# Side-chain preferences at a minibinder interface with a DUF2513 protein

The site on this DUF2513 domain-containing protein from Comamonadaceae posed a mixed chemical problem. Nonpolar side chains on its strands and an adjoining loop lay among charged groups, most of them acidic. A binder had to cover the nonpolar surface while accommodating carboxylates, which are costly to remove from water.

Target sequence: MKRDMDLIRDILFWMEEHEADFPKIPEKSEREIGYHCYLLADAGLIEAAKSTPFEETIPQAIPISLTSRGHDFIDSARSKTVWSTVKSKVATTTGGVSIAIMTELLKEELKRRLGLSGS

Starting 65-residue minibinder: NPPEALLSPEQRAARIRRFLLRAKYLLEFIADKIDESGGDPPPRDQREIARVLIMIVNMGREAFN

The two are predicted to dock like this:
């Protein structure tokens, strides 16, 4: 299953607004959401309970709470223009980028727009 | 959950089974936290355990609603 960065962003926004439920995101299956929750937990953006069924071939998790790094990611990804700019940079790069790289690109773009540290 | 429609018995049963499975994984998470600490979790883990217990209760209320 391929990483969907928009789904990652949607899960994090859902968790910011909801305390105690499995994410409900339009047109996304529970299997897709569970996989991306696993990726988010592996990247340290959320706390989650691993929930991969025995017969399942992809890892899954139940999201519990946002970490400090998860909140920072949300803050950097909140602007649609920052998000679109970073996605465009990633789209010109062969292959996918990790959540860690996406996080760094979002921080750099946000700093640039705020006039901080241009190097 | 459709806001104004009653679920079929089969749909209701599936929703409850899904809740029970998620509750099982969340309880295993708690058990692991307790085991890691030898039965004496630090305050941060105590708060995490309490949050997960609240999640289970809230998910249960929704599953039977």
């Amino acid at each position: 299953m391929k990483r969907d960065m928009d789904l990652i962003r949607d899960i994090l926004f859902w968790m910011e607004e909801h305390e105690a439920d499995f994410p409900k995101i339009p047109e996304k299956s529970e299997r897709e959401i569970g996989y991306h929750c696993y990726l988010l937990a592996d990247a340290g953006l959320i706390e989650a309970a691993k929930s991969t069924p025995f017969e399942e071939t992809i890892p899954q998790a139940i999201p519990i709470s946002l970490t400090s790094r998860g909140h920072d990611f949300i803050d950097s990804a909140r602007s649609k223009t920052v998000w679109s700019t970073v996605k465009s940079k990633v789209a010109t790069t062969t292959g996918g980028v990790s959540i860690a790289i996406m996080t760094e690109l979002l921080k750099e773009e946000l700093k640039r727009r705020l006039g901080l540290s241009g190097s | 959950n459709p806001p104004e429609a009653l679920l079929s018995p089969e749909q209701r049963a599936a929703r409850i089974r899904r809740f029970l499975l998620r509750a099982k994984y969340l309880l295993e998470f708690i058990a692991d936290k307790i085991d890691e600490s030898g039965g004496d979790p630090p305050p941060r883990d105590q708060r995490e355990i309490a949050r997960v217990l609240i999640m289970i209760v809230n998910m249960g209320r929704e599953a039977f609603n």

All structures and binding outcomes described here were predicted by a model, and none was measured. In each round, a variant chosen by a script was compared with the reference, meaning the best design up to that point.

## The second helix

Round 1 tested V52→S in the binder's second helix, where the valine rested against target strand residue I64. The variant was compared with the starting design, and its predicted binding was judged equivalent. The serine only grazed I64, and binder M55 also lost touch with that residue. Elsewhere, binder E48 gained a hydrogen bond to target S65, while binder I54 and M55 reached target A20 and D21, respectively. These gains may have offset the lost packing. The mutation was not kept.

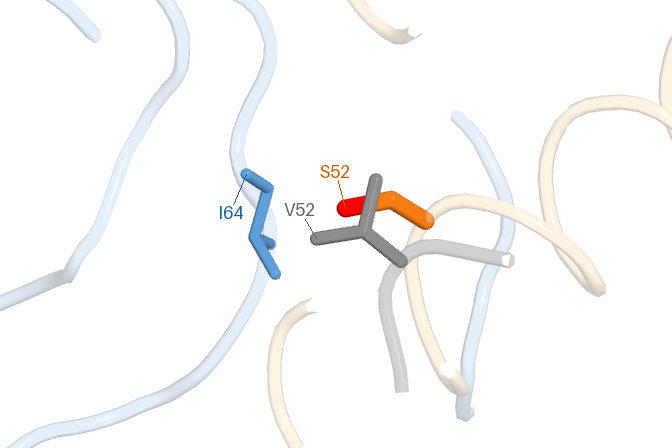
Binder mutation V52→S is shown beside target I64, with the old side chain in gray, the new one in orange and the target in blue. In every panel, a dashed line is a polar contact in that particular model; a bond that most other predictions lack is treated as absent in the text.

Round 2 combined I54→R/E62→M. Binder I54 had no steady partner, while E62 formed a salt bridge with target K24 but also lay near the negative charge of target D21. Through these mutations, the binder's predicted affinity rose. R54 formed a salt bridge with target E19, and M62 lay against D21, as did binder M59. Binder E48 gained a hydrogen bond to target S65, and binder R51 met target I64. Adding a positive charge and removing a negative one plausibly suited this acidic loop, although the round did not separate the two effects. The variant became the reference.

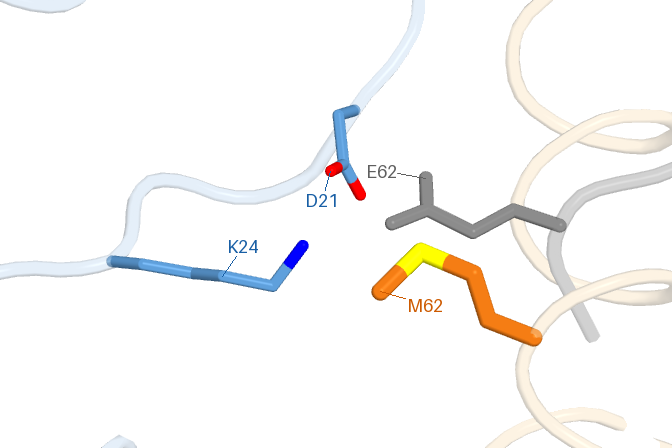
Binder mutation E62→M is shown with target D21 and K24.

## The first helix

Round 3 introduced R18→E/Y25→Q. Binder R18 lay against target helix residue E30 in a salt bridge, and Y25 touched target S51 while hydrogen bonding to the backbone of target T52. According to the prediction, the pair made the binder far worse at holding the target. The model could not place the variant reliably, so no new contacts could be assigned. Repulsion between E18 and target E30 was a likely cost, as was the loss of the aromatic ring, but neither could be singled out. The reference stayed unchanged.

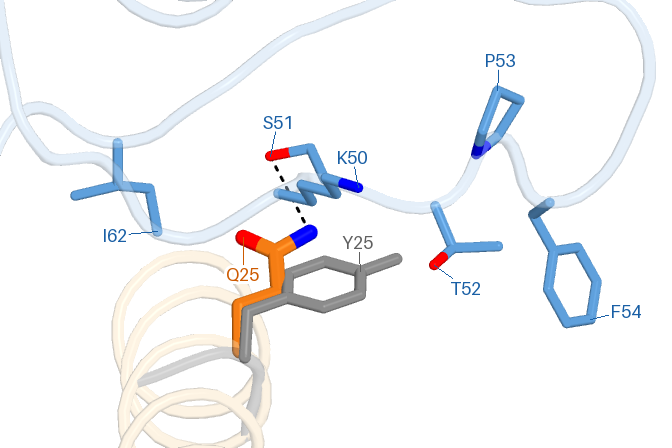
Binder mutation Y25→Q is shown with nearby target residues, including S51, T52 and I62.

Round 4 tested L26→M, replacing a leucine that sat against target strand residue I62. With this mutation, the binder was expected to bind far less avidly. The methionine still touched I62, but in the other helix binder R51 lost contact with target S65, and binder M59 with target D21. The branched leucine may have seated the helices better than a flexible methionine could, though the contacts did not explain so large a drop. Leucine was retained.

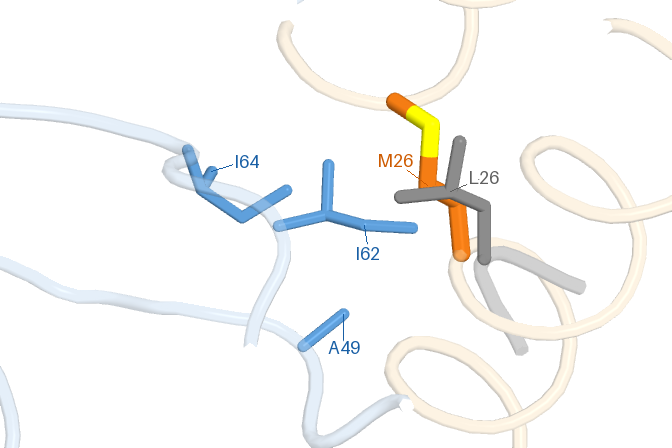
Binder mutation L26→M is shown among target A49, I62 and I64.

## The strands and the acidic loop

Round 5 paired R18→H/E48→W, replacing the arginine that bridged to target E30 and the glutamate that hydrogen bonded to target S65. What followed for predicted binding was a large impairment. H18 made a hydrogen bond to E30 in place of the salt bridge, and W48 lay against target E47 and I64. Binder M59 lost its contacts with target D21 and F22. Histidine is shorter than arginine and mostly neutral, so it may have held E30 poorly, but the bulk of tryptophan could also have disturbed the fit. Neither mutation was carried forward.

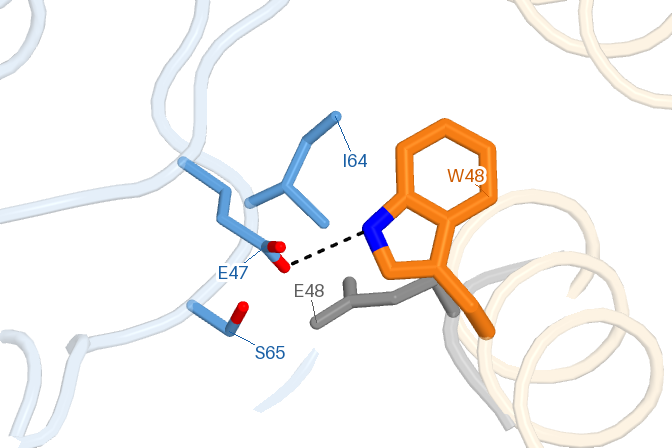
Binder mutation E48→W is shown with target E47, I64 and S65.

Round 6 made the single mutation E48→L, again removing the hydrogen bond partner of target S65. Set against the reference, the variant was judged better in predicted binding. The leucine settled against target E47 and I64, and binder R51 gained a hydrogen bond to the I64 backbone. A moderately sized nonpolar side chain probably covered this surface without bringing a second carboxylate near E47. Tryptophan had touched the same residues, which suggested that the preceding loss came from its size, from R18→H, or from both. E48→L joined the reference.

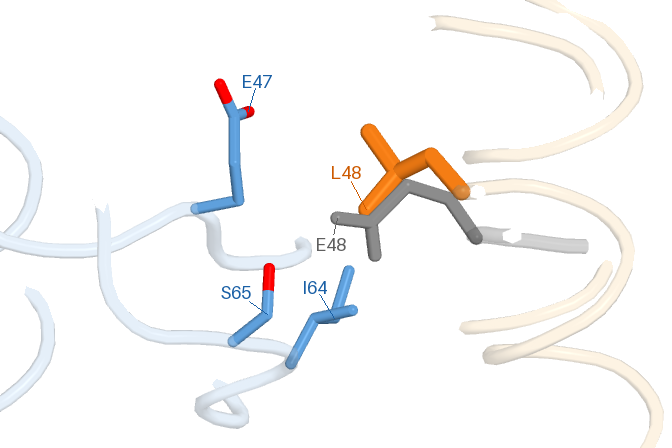
Binder mutation E48→L is shown with target E47, I64 and S65.

Round 7 tested the reversion M62→E, at a methionine that rested on target D21. Through this change, computed affinity held steady. The glutamate recovered its salt bridge with target K24 along with its proximity to the like charge of D21, and binder R54 lost its bridge to target E19. Attraction and repulsion may have roughly cancelled. Methionine therefore did not appear essential in this background, and it could not be given sole credit for round 2. The reference kept M62.

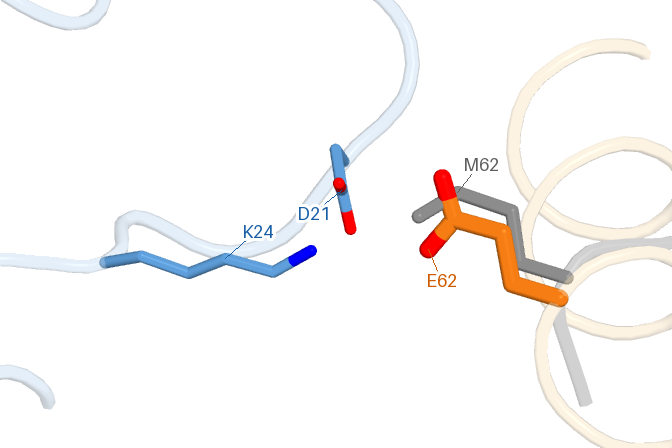
Binder mutation M62→E is shown beside target D21 and K24.

Round 8 introduced R51→K. The arginine touched target E19, I64 and S65, formed a salt bridge with E19 and hydrogen bonded to the I64 backbone. The prediction left the binder no better or worse at holding the target. Lysine preserved the packing and backbone hydrogen bond at I64 but not the other contacts, and binder R54 also lost its bridge to E19. As in round 7, pairing with E19 seemed to contribute little. R51 remained in place.

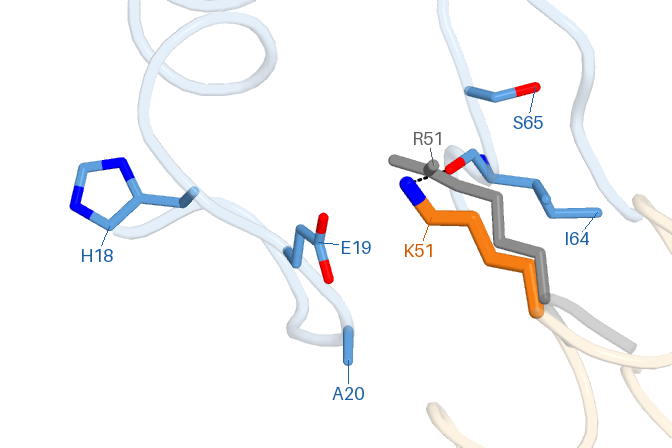
Binder mutation R51→K is shown with target H18, E19, A20, I64 and S65.

## The nonpolar center and its surroundings

Round 9 tested F29→W in the first helix, where phenylalanine covered target strand residues A48, A49 and I64. With tryptophan, the binder was expected to bind much as before. The larger ring stayed on A49 and I64 but no longer touched A48. This patch apparently accepted either aromatic group without rewarding the extra bulk, and F29 was kept.

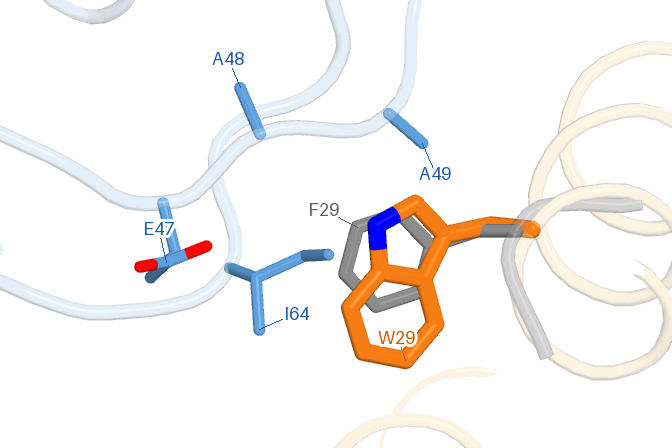
Binder mutation F29→W is shown against target E47, A48, A49 and I64.

Round 10 combined F29→L/M55→N. Both original residues touched target I64, with F29 also covering target A48 and A49, and M55 reaching target A20. The modelled consequence for binding was severe impairment. No dependable arrangement of the complex emerged. Shrinking one side chain and making the other short and polar may have uncovered I64 from both helices at once, although the share of each mutation was unknown. Both were discarded.

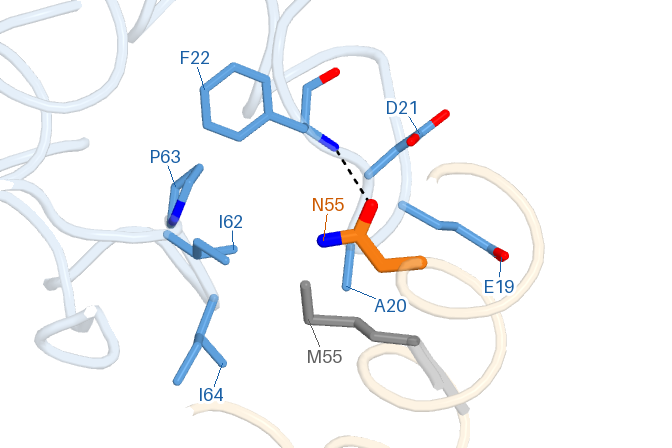
Binder mutation M55→N is shown with surrounding target residues, including A20, F22 and I64.

Round 11 introduced R15→K/D40→N, in the binder's first helix and a loop, respectively. Neither original residue made lasting contact with the target. The variant was assessed against the reference, and its predicted binding was judged equivalent. The new residues also lacked steady partners, while binder M59 gained contact with target A20 and binder R54 lost its bridge to target E19. Conservative changes outside the contact surface probably had little to act on, and they were not adopted.

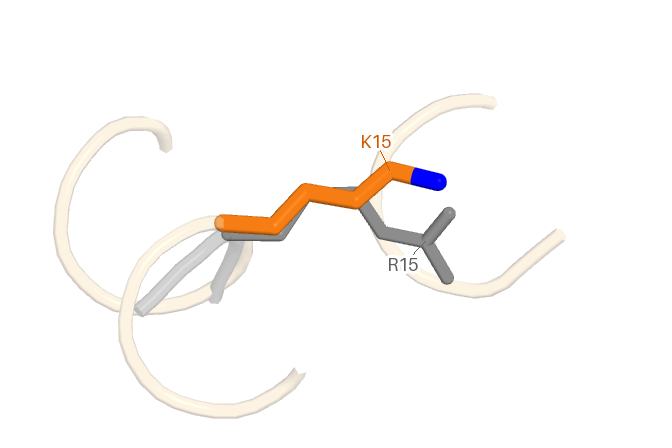
Binder mutation R15→K is shown with no target residue near enough to be drawn.

Round 12 tested M55→H/N58→Y. M55 lay against target A20 and I64, and N58 both touched A20 and hydrogen bonded to its backbone. With the binder modified in this way, predicted affinity fell sharply. The model gave no trustworthy placement for the variant. Two rigid rings may have crowded the target loop around A20, or the asparagine's hydrogen bond may have been missed, but neither mutation was tested alone. The reference was unchanged.

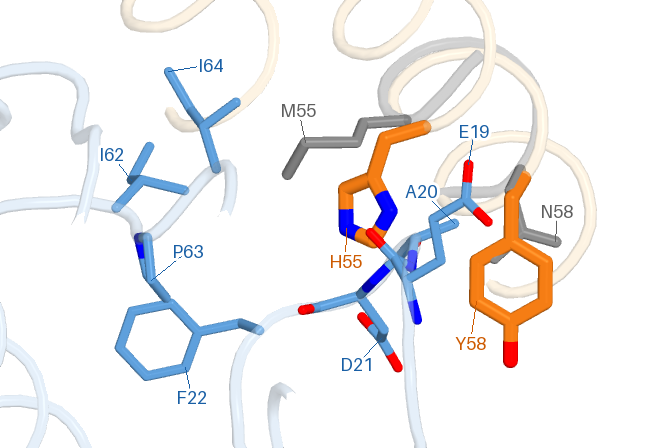
Binder mutations M55→H/N58→Y are shown laid onto the earlier design's pose, near target E19 to F22 and I62 to I64.

## The E47 edge and the surface around target F22

Round 13 paired R44→Y/M55→R. Binder R44 formed a salt bridge with target E47, and M55 spanned target A20 and I64. According to the prediction, the binder held the target about as well as before. Y44 hydrogen bonded to E47, while R55 touched target D21 and donated hydrogen bonds to the backbones of target A20, D21 and P63.

The changes spread across the interface. Binder R22 gained a salt bridge with target D21, binder Y25 hydrogen bonded to the backbone of target S51, and binder L26 moved from target I62 to I64. Binder R51 lost its packing against target E19 and its hydrogen bond to I64. The even outcome could have reflected two neutral mutations or two opposing ones, and the pair was not kept.

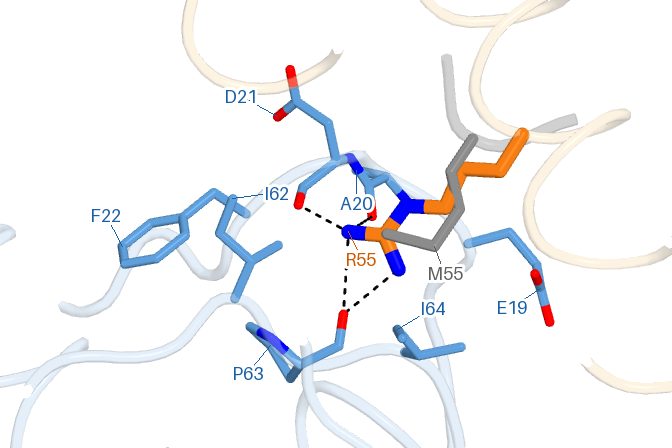
Binder mutation M55→R is shown with nearby target residues, including A20, D21, P63 and I64.

Round 14 tested R44→Y alone, replacing the arginine that bridged to target E47. With this mutation, the binder was predicted to bind more avidly. The tyrosine both hydrogen bonded to E47 and lay against it, a combination that may have been worth more than a flexible salt bridge. By comparison, M55→R had probably cancelled this benefit in round 13, despite its backbone hydrogen bonds. R44→Y was carried into the reference.

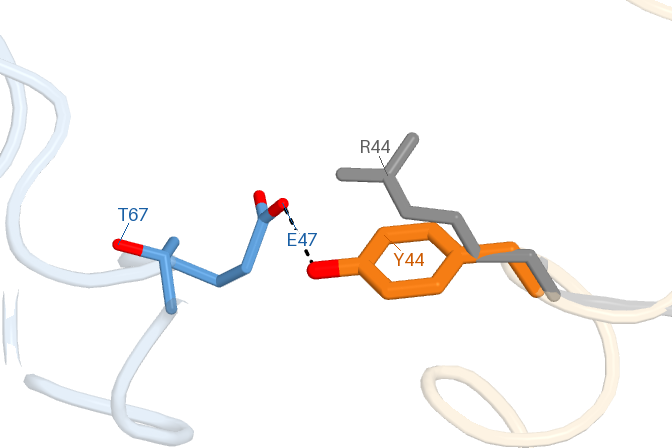
Binder mutation R44→Y is shown with target E47 and T67.

Round 15 introduced R22→W in the first helix. The arginine lay along target F22 and I62 and formed a salt bridge with target E30. The computed result for binding was impairment. Tryptophan touched the same residues but could not pair with the charge of E30. Binder N58 also lost its packing and hydrogen bond at target A20, and binder M59 left target D21. Arginine probably suited this position because it offered both a nonpolar stem and a charged tip, and it was retained.

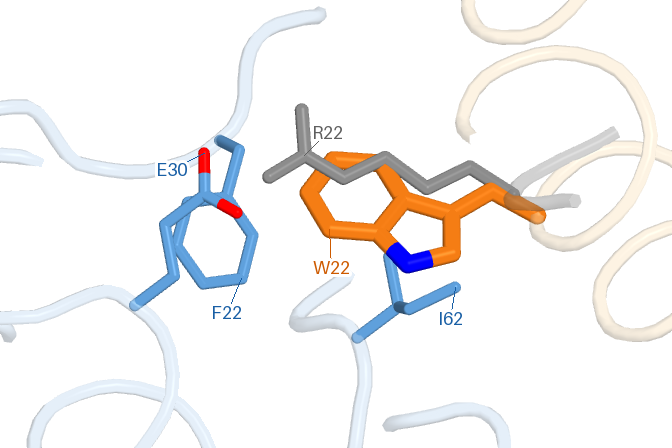
Binder mutation R22→W is shown among target F22, E30 and I62.

Round 16 tested M55→W, at the methionine that touched target A20 and I64. Compared with the reference, the variant was judged worse in predicted binding. The tryptophan contacted target A20, D21, F22, I62 and I64 and hydrogen bonded to the A20 backbone. Binder Y25 gained a hydrogen bond to the backbone of target S51, binder L26 reached I64, and binder K33 bridged to target E47. However, binder Y44 lost its hold on E47, and binder R51 no longer rested against I64. The large ring may have made its local contacts at the expense of the second helix's overall fit. M55 was kept.

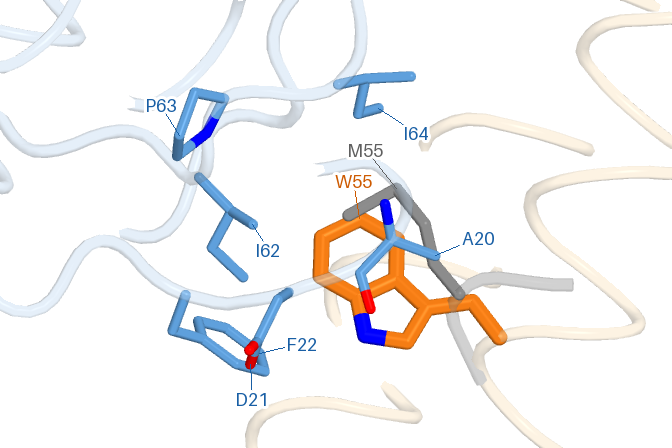
Binder mutation M55→W is shown with target A20 to F22 and I62 to I64.

## The whole interface

The best design overall was the round 14 variant, carrying R44→Y/E48→L/I54→R/E62→M, all in the second helix. Its predicted binding was far better than that of the starting design, and its interface was modelled with confidence.

Final sequence: NPPEALLSPEQRAARIRRFLLRAKYLLEFIADKIDESGGDPPPYDQRLIARVLRMIVNMGRMAFN

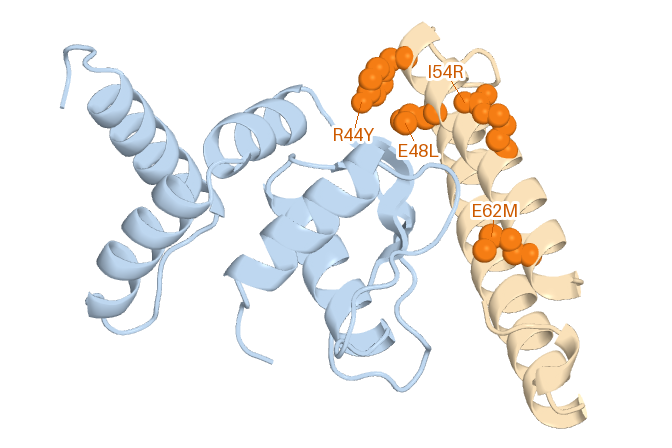
The final complex is shown with the target in pale blue, the binder in pale orange and the side chains that differ from the start as orange spheres.

The predictions favored a closely fitted nonpolar center over target A49, I62 and I64, supplied by leucine at binder position 26, an aromatic ring at 29 and methionine at 55. No variant that replaced M55 improved on its reference. Beside target E47, they favored uncharged side chains able to lie against it, namely tyrosine at binder position 44 and leucine at 48, each supported by a single mutation.

Near target E30, the preferred designs kept binder R18 and R22, with binder Y25 and N58 holding the target loops at S51 and A20. The evidence for R18, Y25 and N58 came only from paired mutations, as did the benefit of R54 with M62. Binder position 51 accepted lysine, 52 serine and 62 glutamate with little predicted change.

The predictions disfavored methionine at binder position 26, tryptophan at 22 or 55, and the combinations that removed the charge at 18 or replaced M55 together with F29 or N58. Additional local contacts did not ensure better predicted binding, which appeared to depend on both helices remaining well seated together.